Engineer: How does a small binder hold a helical surface where greasy and aromatic side chains lie among charged ones? The target is succinyl-diaminopimelate desuccinylase from an unclassified Halieaceae bacterium, possibly just one domain.

Target sequence: MPACYVTGFAQGGGAIFNCTVNDVVSQGDVCDRLRQTEGLETLVLRCQPSPSLVEGNRDQEMKALQAFIEAPWMLLQAALGIPSCAQLRVVLELPQPTTDLTKSIESFWSCWLAAQNFDAEDTQCKVELRLLTEVPAGES

Starting 64-residue minibinder: REELKKILRILESGLEQLKRYIRRAKKSKDEEKREYFRRLEEELQAAVNELGEKLEKIKEEEEQ

This is the structural model for those sequences.
Amino acid sequence: MPACYVTGFAQGGGAIFNCTVNDVVSQGDVCDRLRQTEGLETLVLRCQPSPSLVEGNRDQEMKALQAFIEAPWMLLQAALGIPSCAQLRVVLELPQPTTDLTKSIESFWSCWLAAQNFDAEDTQCKVELRLLTEVPAGES
Amino acid sequence: REELKKILRILESGLEQLKRYIRRAKKSKDEEKREYFRRLEEELQAAVNELGEKLEKIKEEEEQ
């Protein structure tokens, strides 16, 4: 099942939470924790595909949209509301864009984050985009 | 359903925020910034359209 794995690190590198967002309830809970968290230095949002993700399967595609668009969007909006968010390092990790769906998701984030990072230069966190290494790439 | 509408609203919000950044870039005299944001808007609009089409197909199948 596609999910957004959320890890928060304190200054000094200690993990202060590690949560999974895979539905609207967990999404709300983690957003609330973000708004109340002090000492957060790094936030990693890892959008991990399910091994069973099949292009053309509407339930799996809907789950991917929820985990790779909705969840990271809501979490980013919560993180942008943290009073010291300008000092926060945020990393959004997306699946490799190997399907039409994942290509469109990556394009959305790439474009929006580029604009957000430009506007956030002095007043909001910048968000680093990374593409997940899908499988040990040297395993051919 | 309500999940589909929420995702569509998020896509629209992303597009609207980019348009706001373009207006700010227009106040800048940096021509490279203005062209950069124009290209980003075109790419974001295309991505939003493609994602919207996928959502409409999911919606149509649910109603049947």

Analyst: The binder lays two helices against it. The structures and effects here are all model predictions, untested by experiment.

Engineer: What does binder leucine 4 to valine do? Leu4 rests on target Met62.

Analyst: The modelled interaction gets stronger, so this becomes the parent, the design that further swaps build on. Val4 keeps Met62, and binder Leu51 gains target Ile105. Perhaps the shorter side chain lets the helices settle better.

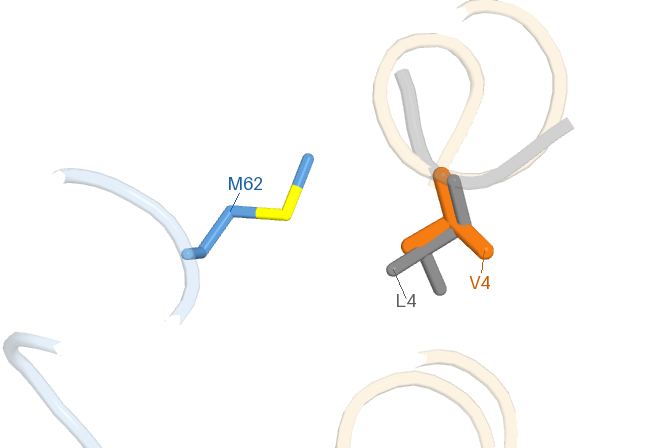
Leucine 4 to valine beside target Met62, with the old side chain gray, the new one orange and target residues blue. Throughout, dashed lines are the polar contacts of just the one model drawn; the text goes by what most predictions agree on, which may be fewer bonds.

Engineer: And leucine 11 to phenylalanine? Leu11 touches target Phe108.

Analyst: Predicted binding is much weaker, with no reliable placement of the binder. The ring may be too bulky here.

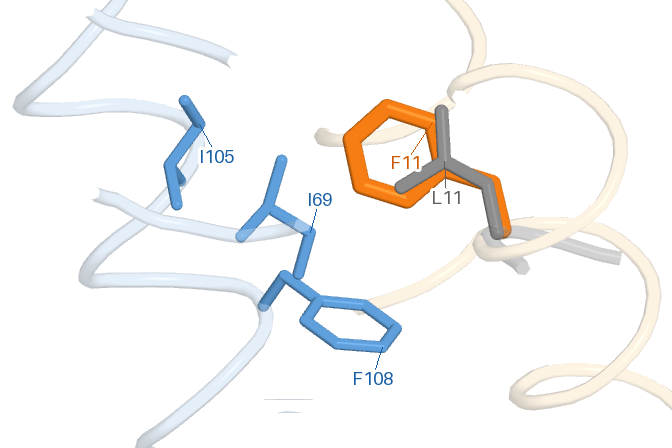
Leucine 11 to phenylalanine near target Ile69, Ile105 and Phe108.

Engineer: Binder Leu44 lies against target Phe108 and Cys111. What about leucine 44 to lysine?

Analyst: The modelled interaction weakens sharply, and the docking becomes uncertain. Burying a charge against that nonpolar patch is probably costly.

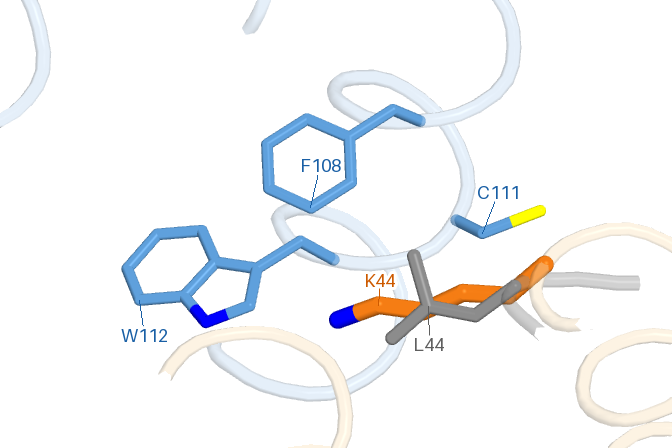
Leucine 44 to lysine near target Phe108, Cys111 and Trp112.

Engineer: Next is isoleucine 7 to threonine, where Ile7 meets target Met62, Leu65 and Gln66.

Analyst: It is predicted to bind more weakly. Thr7 touches target Ile69 instead. Being smaller and more polar, it likely fills the space less well.

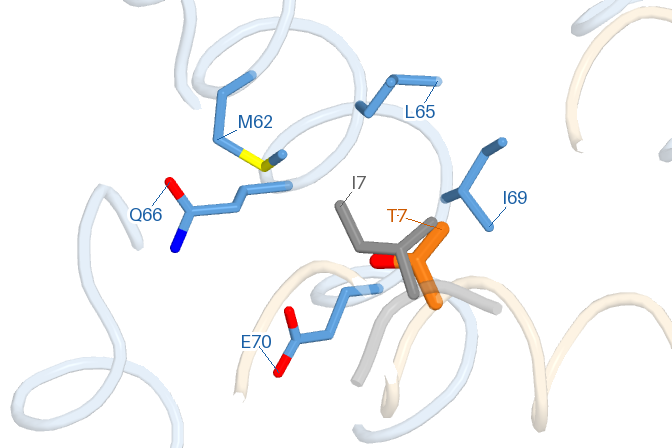
Isoleucine 7 to threonine among target Met62, Leu65, Gln66, Ile69 and Glu70.

Engineer: Phe37 covers target Ala115 and Phe118. How does phenylalanine 37 to arginine fare?

Analyst: The modelled interaction gets weaker. Arg37 keeps Phe118 and forms a salt bridge with target Asp119, but loses Ala115. The charge pair apparently cannot replace the ring's fit.

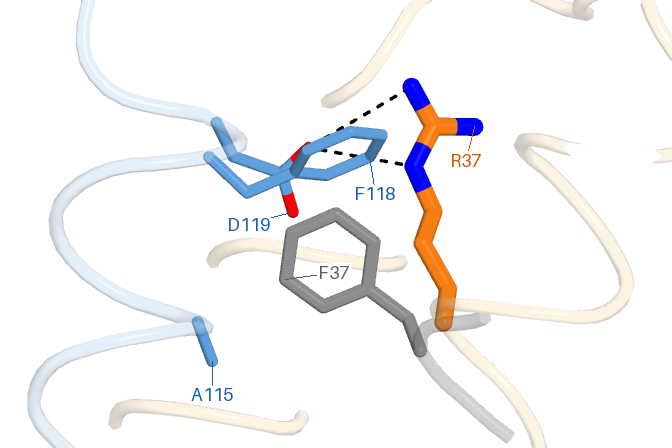
Phenylalanine 37 to arginine beside target Ala115, Phe118 and Asp119.

Engineer: What about glutamate 3 to tyrosine with leucine 11 to valine? Glu3 touches target Met62 and sits near the like charge of target Glu70; Leu11 contacts Phe108.

Analyst: Together they weaken predicted binding. Tyr3 lies against the target's Met62, Gln66 and Glu70, hydrogen-bonding to the last, while Val11 keeps Phe108. Neighboring contacts shift, but neither swap can be blamed alone.

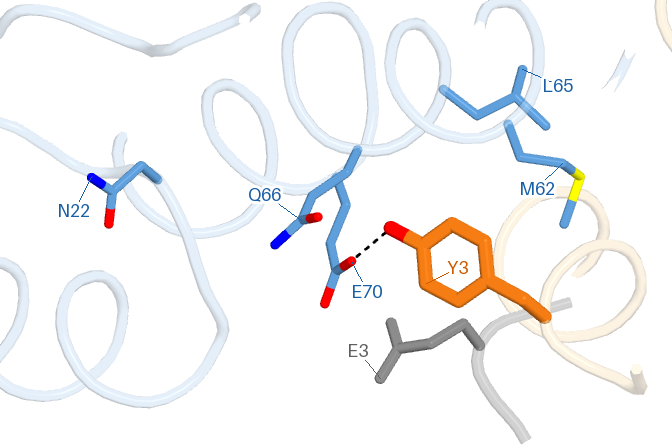
Glutamate 3 to tyrosine near target Met62, Gln66 and Glu70.

Engineer: Another step combines phenylalanine 37 to tryptophan and leucine 55 to glutamate. The old residues touch target Ala115 and Phe118, and target Leu65, respectively.

Analyst: The modelled interaction is far weaker, and no trustworthy arrangement emerges. An oversized ring, a charge against Leu65, or both could be responsible.

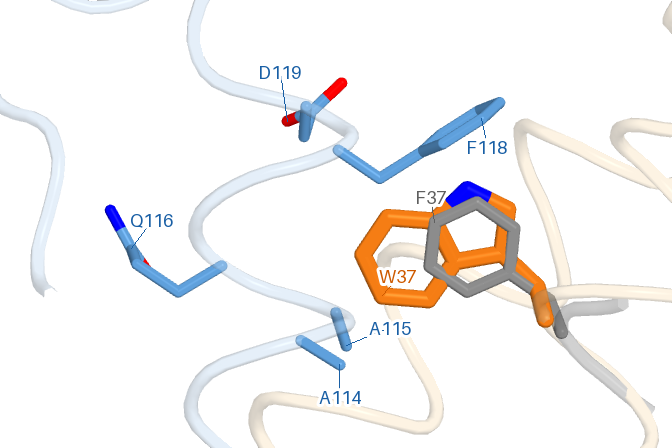
Phenylalanine 37 to tryptophan, laid onto the parent's pose, near target Ala115, Phe118 and Asp119.

Engineer: Tyr21 contacts target Ala115, Gln116 and Asp119, with a hydrogen bond to Gln116. What happens with tyrosine 21 to phenylalanine?

Analyst: Predicted binding is about the same, so the parent stays. Phe21 loses Gln116 but keeps the others, suggesting that the hydroxyl adds little.

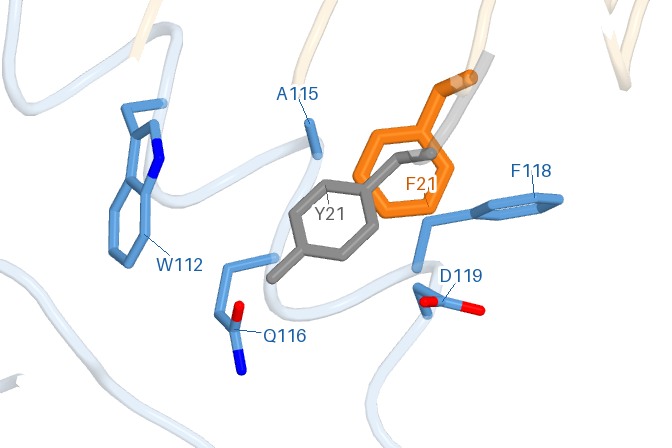
Tyrosine 21 to phenylalanine near target Ala115, Gln116 and Asp119.

Engineer: And isoleucine 58 to threonine? Binder Ile58 sits on target Glu61 and Met62.

Analyst: That weakens the modelled interaction. Thr58 only grazes target Arg58, so lost nonpolar contact is the likely cause.

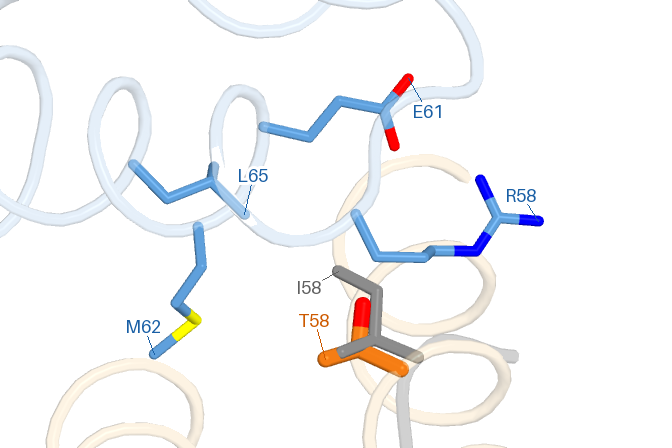
Isoleucine 58 to threonine near target Arg58, Glu61, Met62 and Leu65.

Engineer: Glu50 hydrogen-bonds to target Ser104. Does glutamate 50 to glutamine matter?

Analyst: The modelled interaction hardly changes. Gln50 makes the same bond, so the charge seems dispensable.

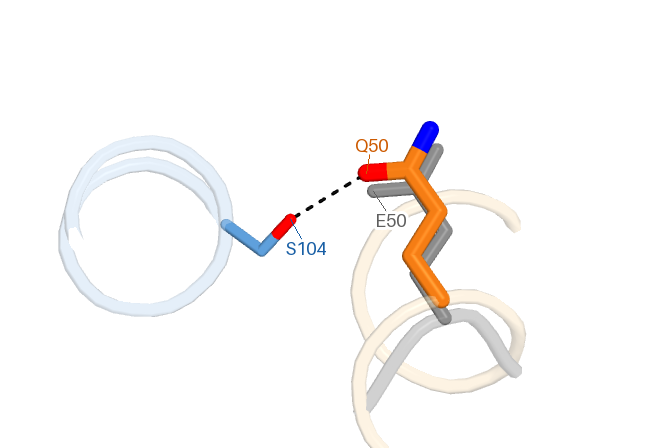
Glutamate 50 to glutamine beside target Ser104.

Engineer: What about lysine 54 to arginine plus glutamate 61 to alanine? Binder Lys54 touches target Leu101, and binder Glu61 forms a salt bridge with target Arg58.

Analyst: Predicted binding stays level, and neither swap is kept. Arg54 retains Leu101 and pairs with target Glu55 and Glu61, while Ala61 scarcely reaches Arg58. The gain and loss may cancel.

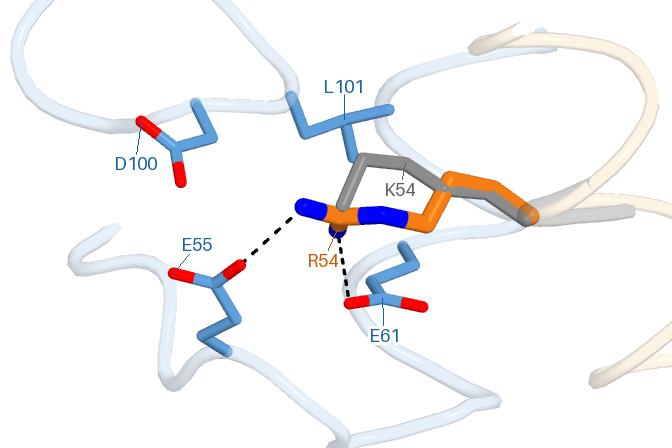
Lysine 54 to arginine near target Glu55, Glu61 and Leu101.

Engineer: Binder Arg24 forms a salt bridge with target Asp119. How about arginine 24 to phenylalanine?

Analyst: There is no clear change in the modelled interaction. Phe24 finds no lasting target contact, so that bridge probably contributes little.

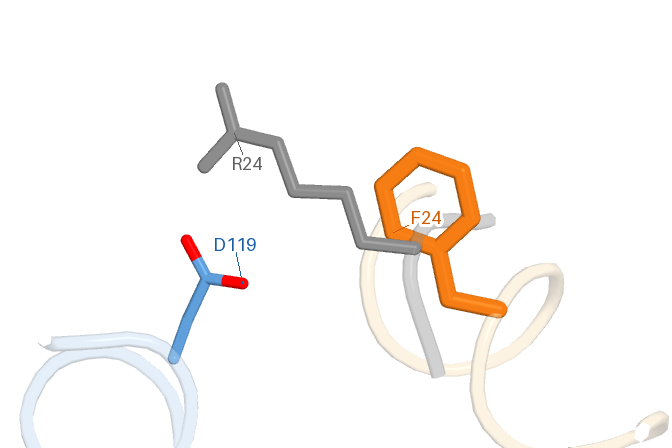
Arginine 24 to phenylalanine near target Asp119.

Engineer: And isoleucine 10 to methionine, where Ile10 leans on target Glu70 and Trp73?

Analyst: The variant is predicted to bind more weakly. Met10 keeps both and adds target Met74, so the contacts don't explain the drop.

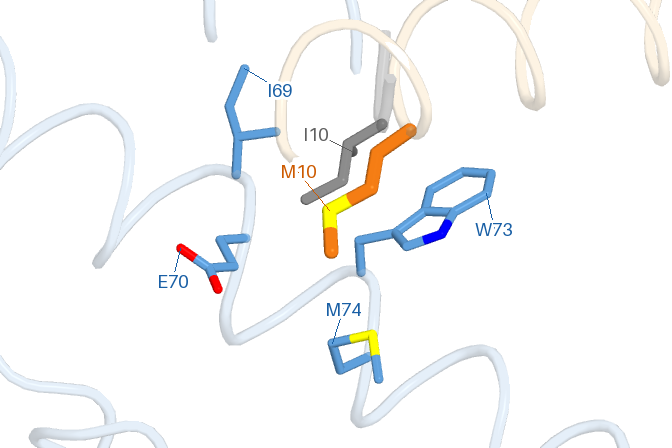
Isoleucine 10 to methionine near target Glu70, Trp73 and Met74.

Engineer: Ala47, within the second helix, touches target Ser107 and Phe108. What does alanine 47 to proline do?

Analyst: The modelled interaction strengthens, making this the new parent. Pro47 keeps both and adds target Ser104, while binder Phe37 gains Asp119. Proline usually strains a helix, but its ring or a slight bend may improve the fit here.

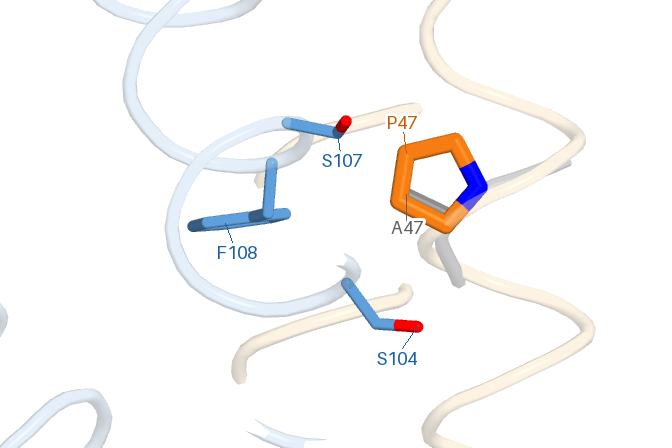
Alanine 47 to proline beside target Ser104, Ser107 and Phe108.

Engineer: In this parent, Glu3 only brushes target Met62 and Gln66. What about glutamate 3 to leucine?

Analyst: It is predicted to bind far more weakly. Leu3 contacts both and target Glu70, much as tyrosine did, but binder Ile7 loses Gln66 and binder Lys54 loses contact with target Glu61. Extra packing here may unsettle the rest.

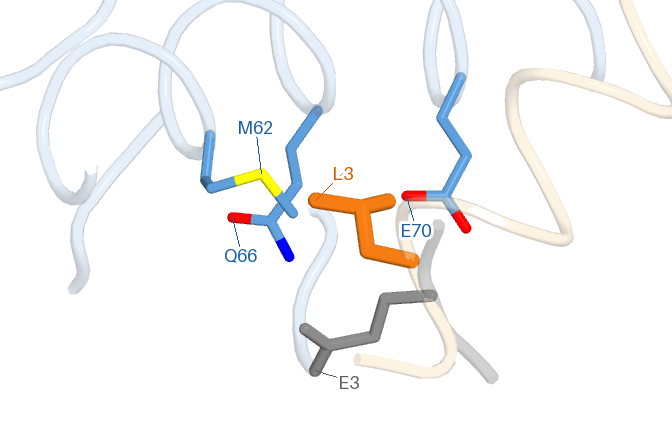
Glutamate 3 to leucine near target Met62, Gln66 and Glu70.

Engineer: Now take lysine 6 to arginine with lysine 33 to arginine. Lys6 rests against and pairs with target Glu70; Lys33 touches target Phe118 and pairs with target Glu121.

Analyst: This design is predicted to bind more tightly and becomes the parent. Arg6 keeps its salt bridge, Arg33 keeps its partners and adds a bridge to Asp119, and binder Leu55 gains Met62. Arginine's broad charged tip may suit these acids, though the swaps' shares can't be separated.

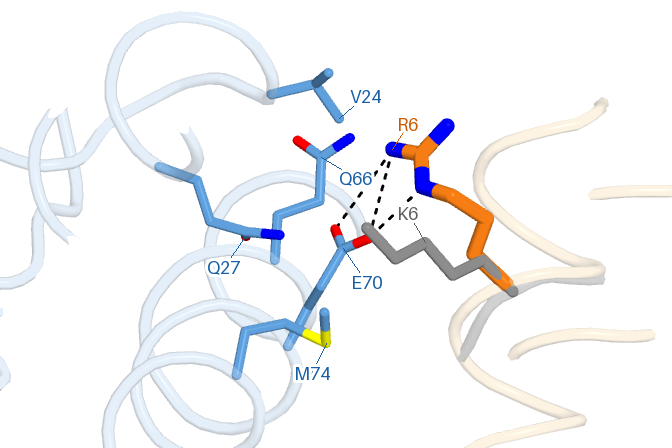
Lysine 6 to arginine near target Gln66, Glu70 and Met74.

Engineer: Tyr36 lies on target Phe118. How does tyrosine 36 to phenylalanine go?

Analyst: Weaker, in the modelled interaction. Phe36 keeps Phe118 and adds target Ala114, which leaves the decline unexplained.

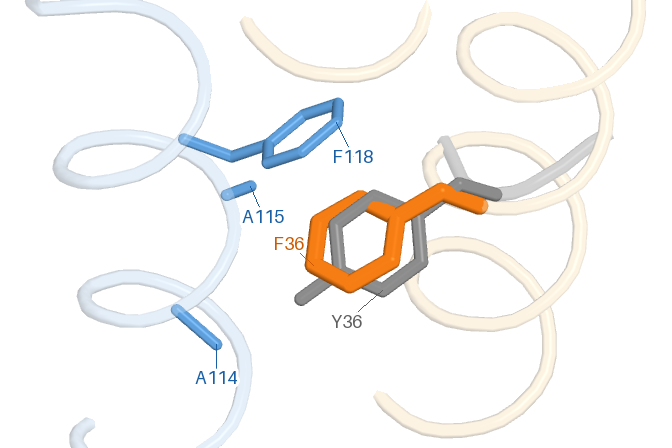
Tyrosine 36 to phenylalanine near target Ala114, Ala115 and Phe118.

Engineer: And isoleucine 58 to glutamate? Binder Ile58 now touches target Arg58, Glu61 and Met62.

Analyst: Predicted binding weakens greatly. Glu58 keeps only Met62, and binder Val4 loses that residue. As with threonine, a polar side chain seems unsuitable, and nearby target Glu61 may also repel this one.

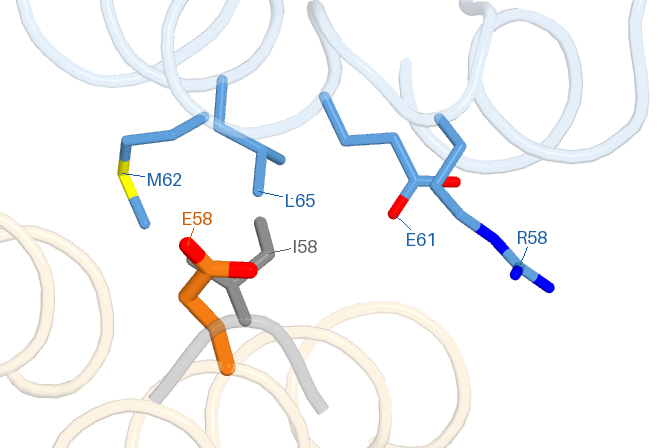
Isoleucine 58 to glutamate near target Arg58, Glu61, Met62 and Leu65.

Engineer: Which design comes out best overall?

Analyst: The one carrying Val4, Arg6, Arg33 and Pro47. It is predicted to bind far more tightly than the start, with a confidently modelled interface.

Its sequence: REEVKRILRILESGLEQLKRYIRRAKKSKDEERREYFRRLEEELQAPVNELGEKLEKIKEEEEQ

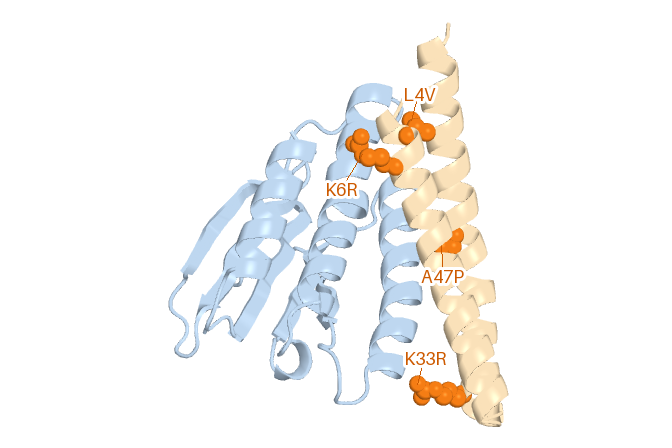
The final complex, with the target pale blue, the binder pale orange and side chains that differ from the start as orange spheres.

Engineer: So what does this target want from a binder?

Analyst: The predictions favor closely fitted nonpolar side chains along its helices. Binder Val4, Ile7 and Ile58 cover the target's Met62 and Leu65 region, and Ile10 meets target Trp73. Binder Leu11, Leu44 and Pro47 surround target Phe108, while binder Tyr36 and Phe37 lie against target Phe118. Arginines at binder positions 6 and 33, favored as a pair, meet the target's acidic Glu70, Asp119 and Glu121. Positions 21, 24 and 50 tolerate the swaps tried.

The predictions disfavor polar or charged replacements at binder positions 7, 37, 44 and 58, phenylalanine at 11 or 36, methionine at 10 and leucine at 3. Added contacts alone are no assurance of a stronger modelled interaction.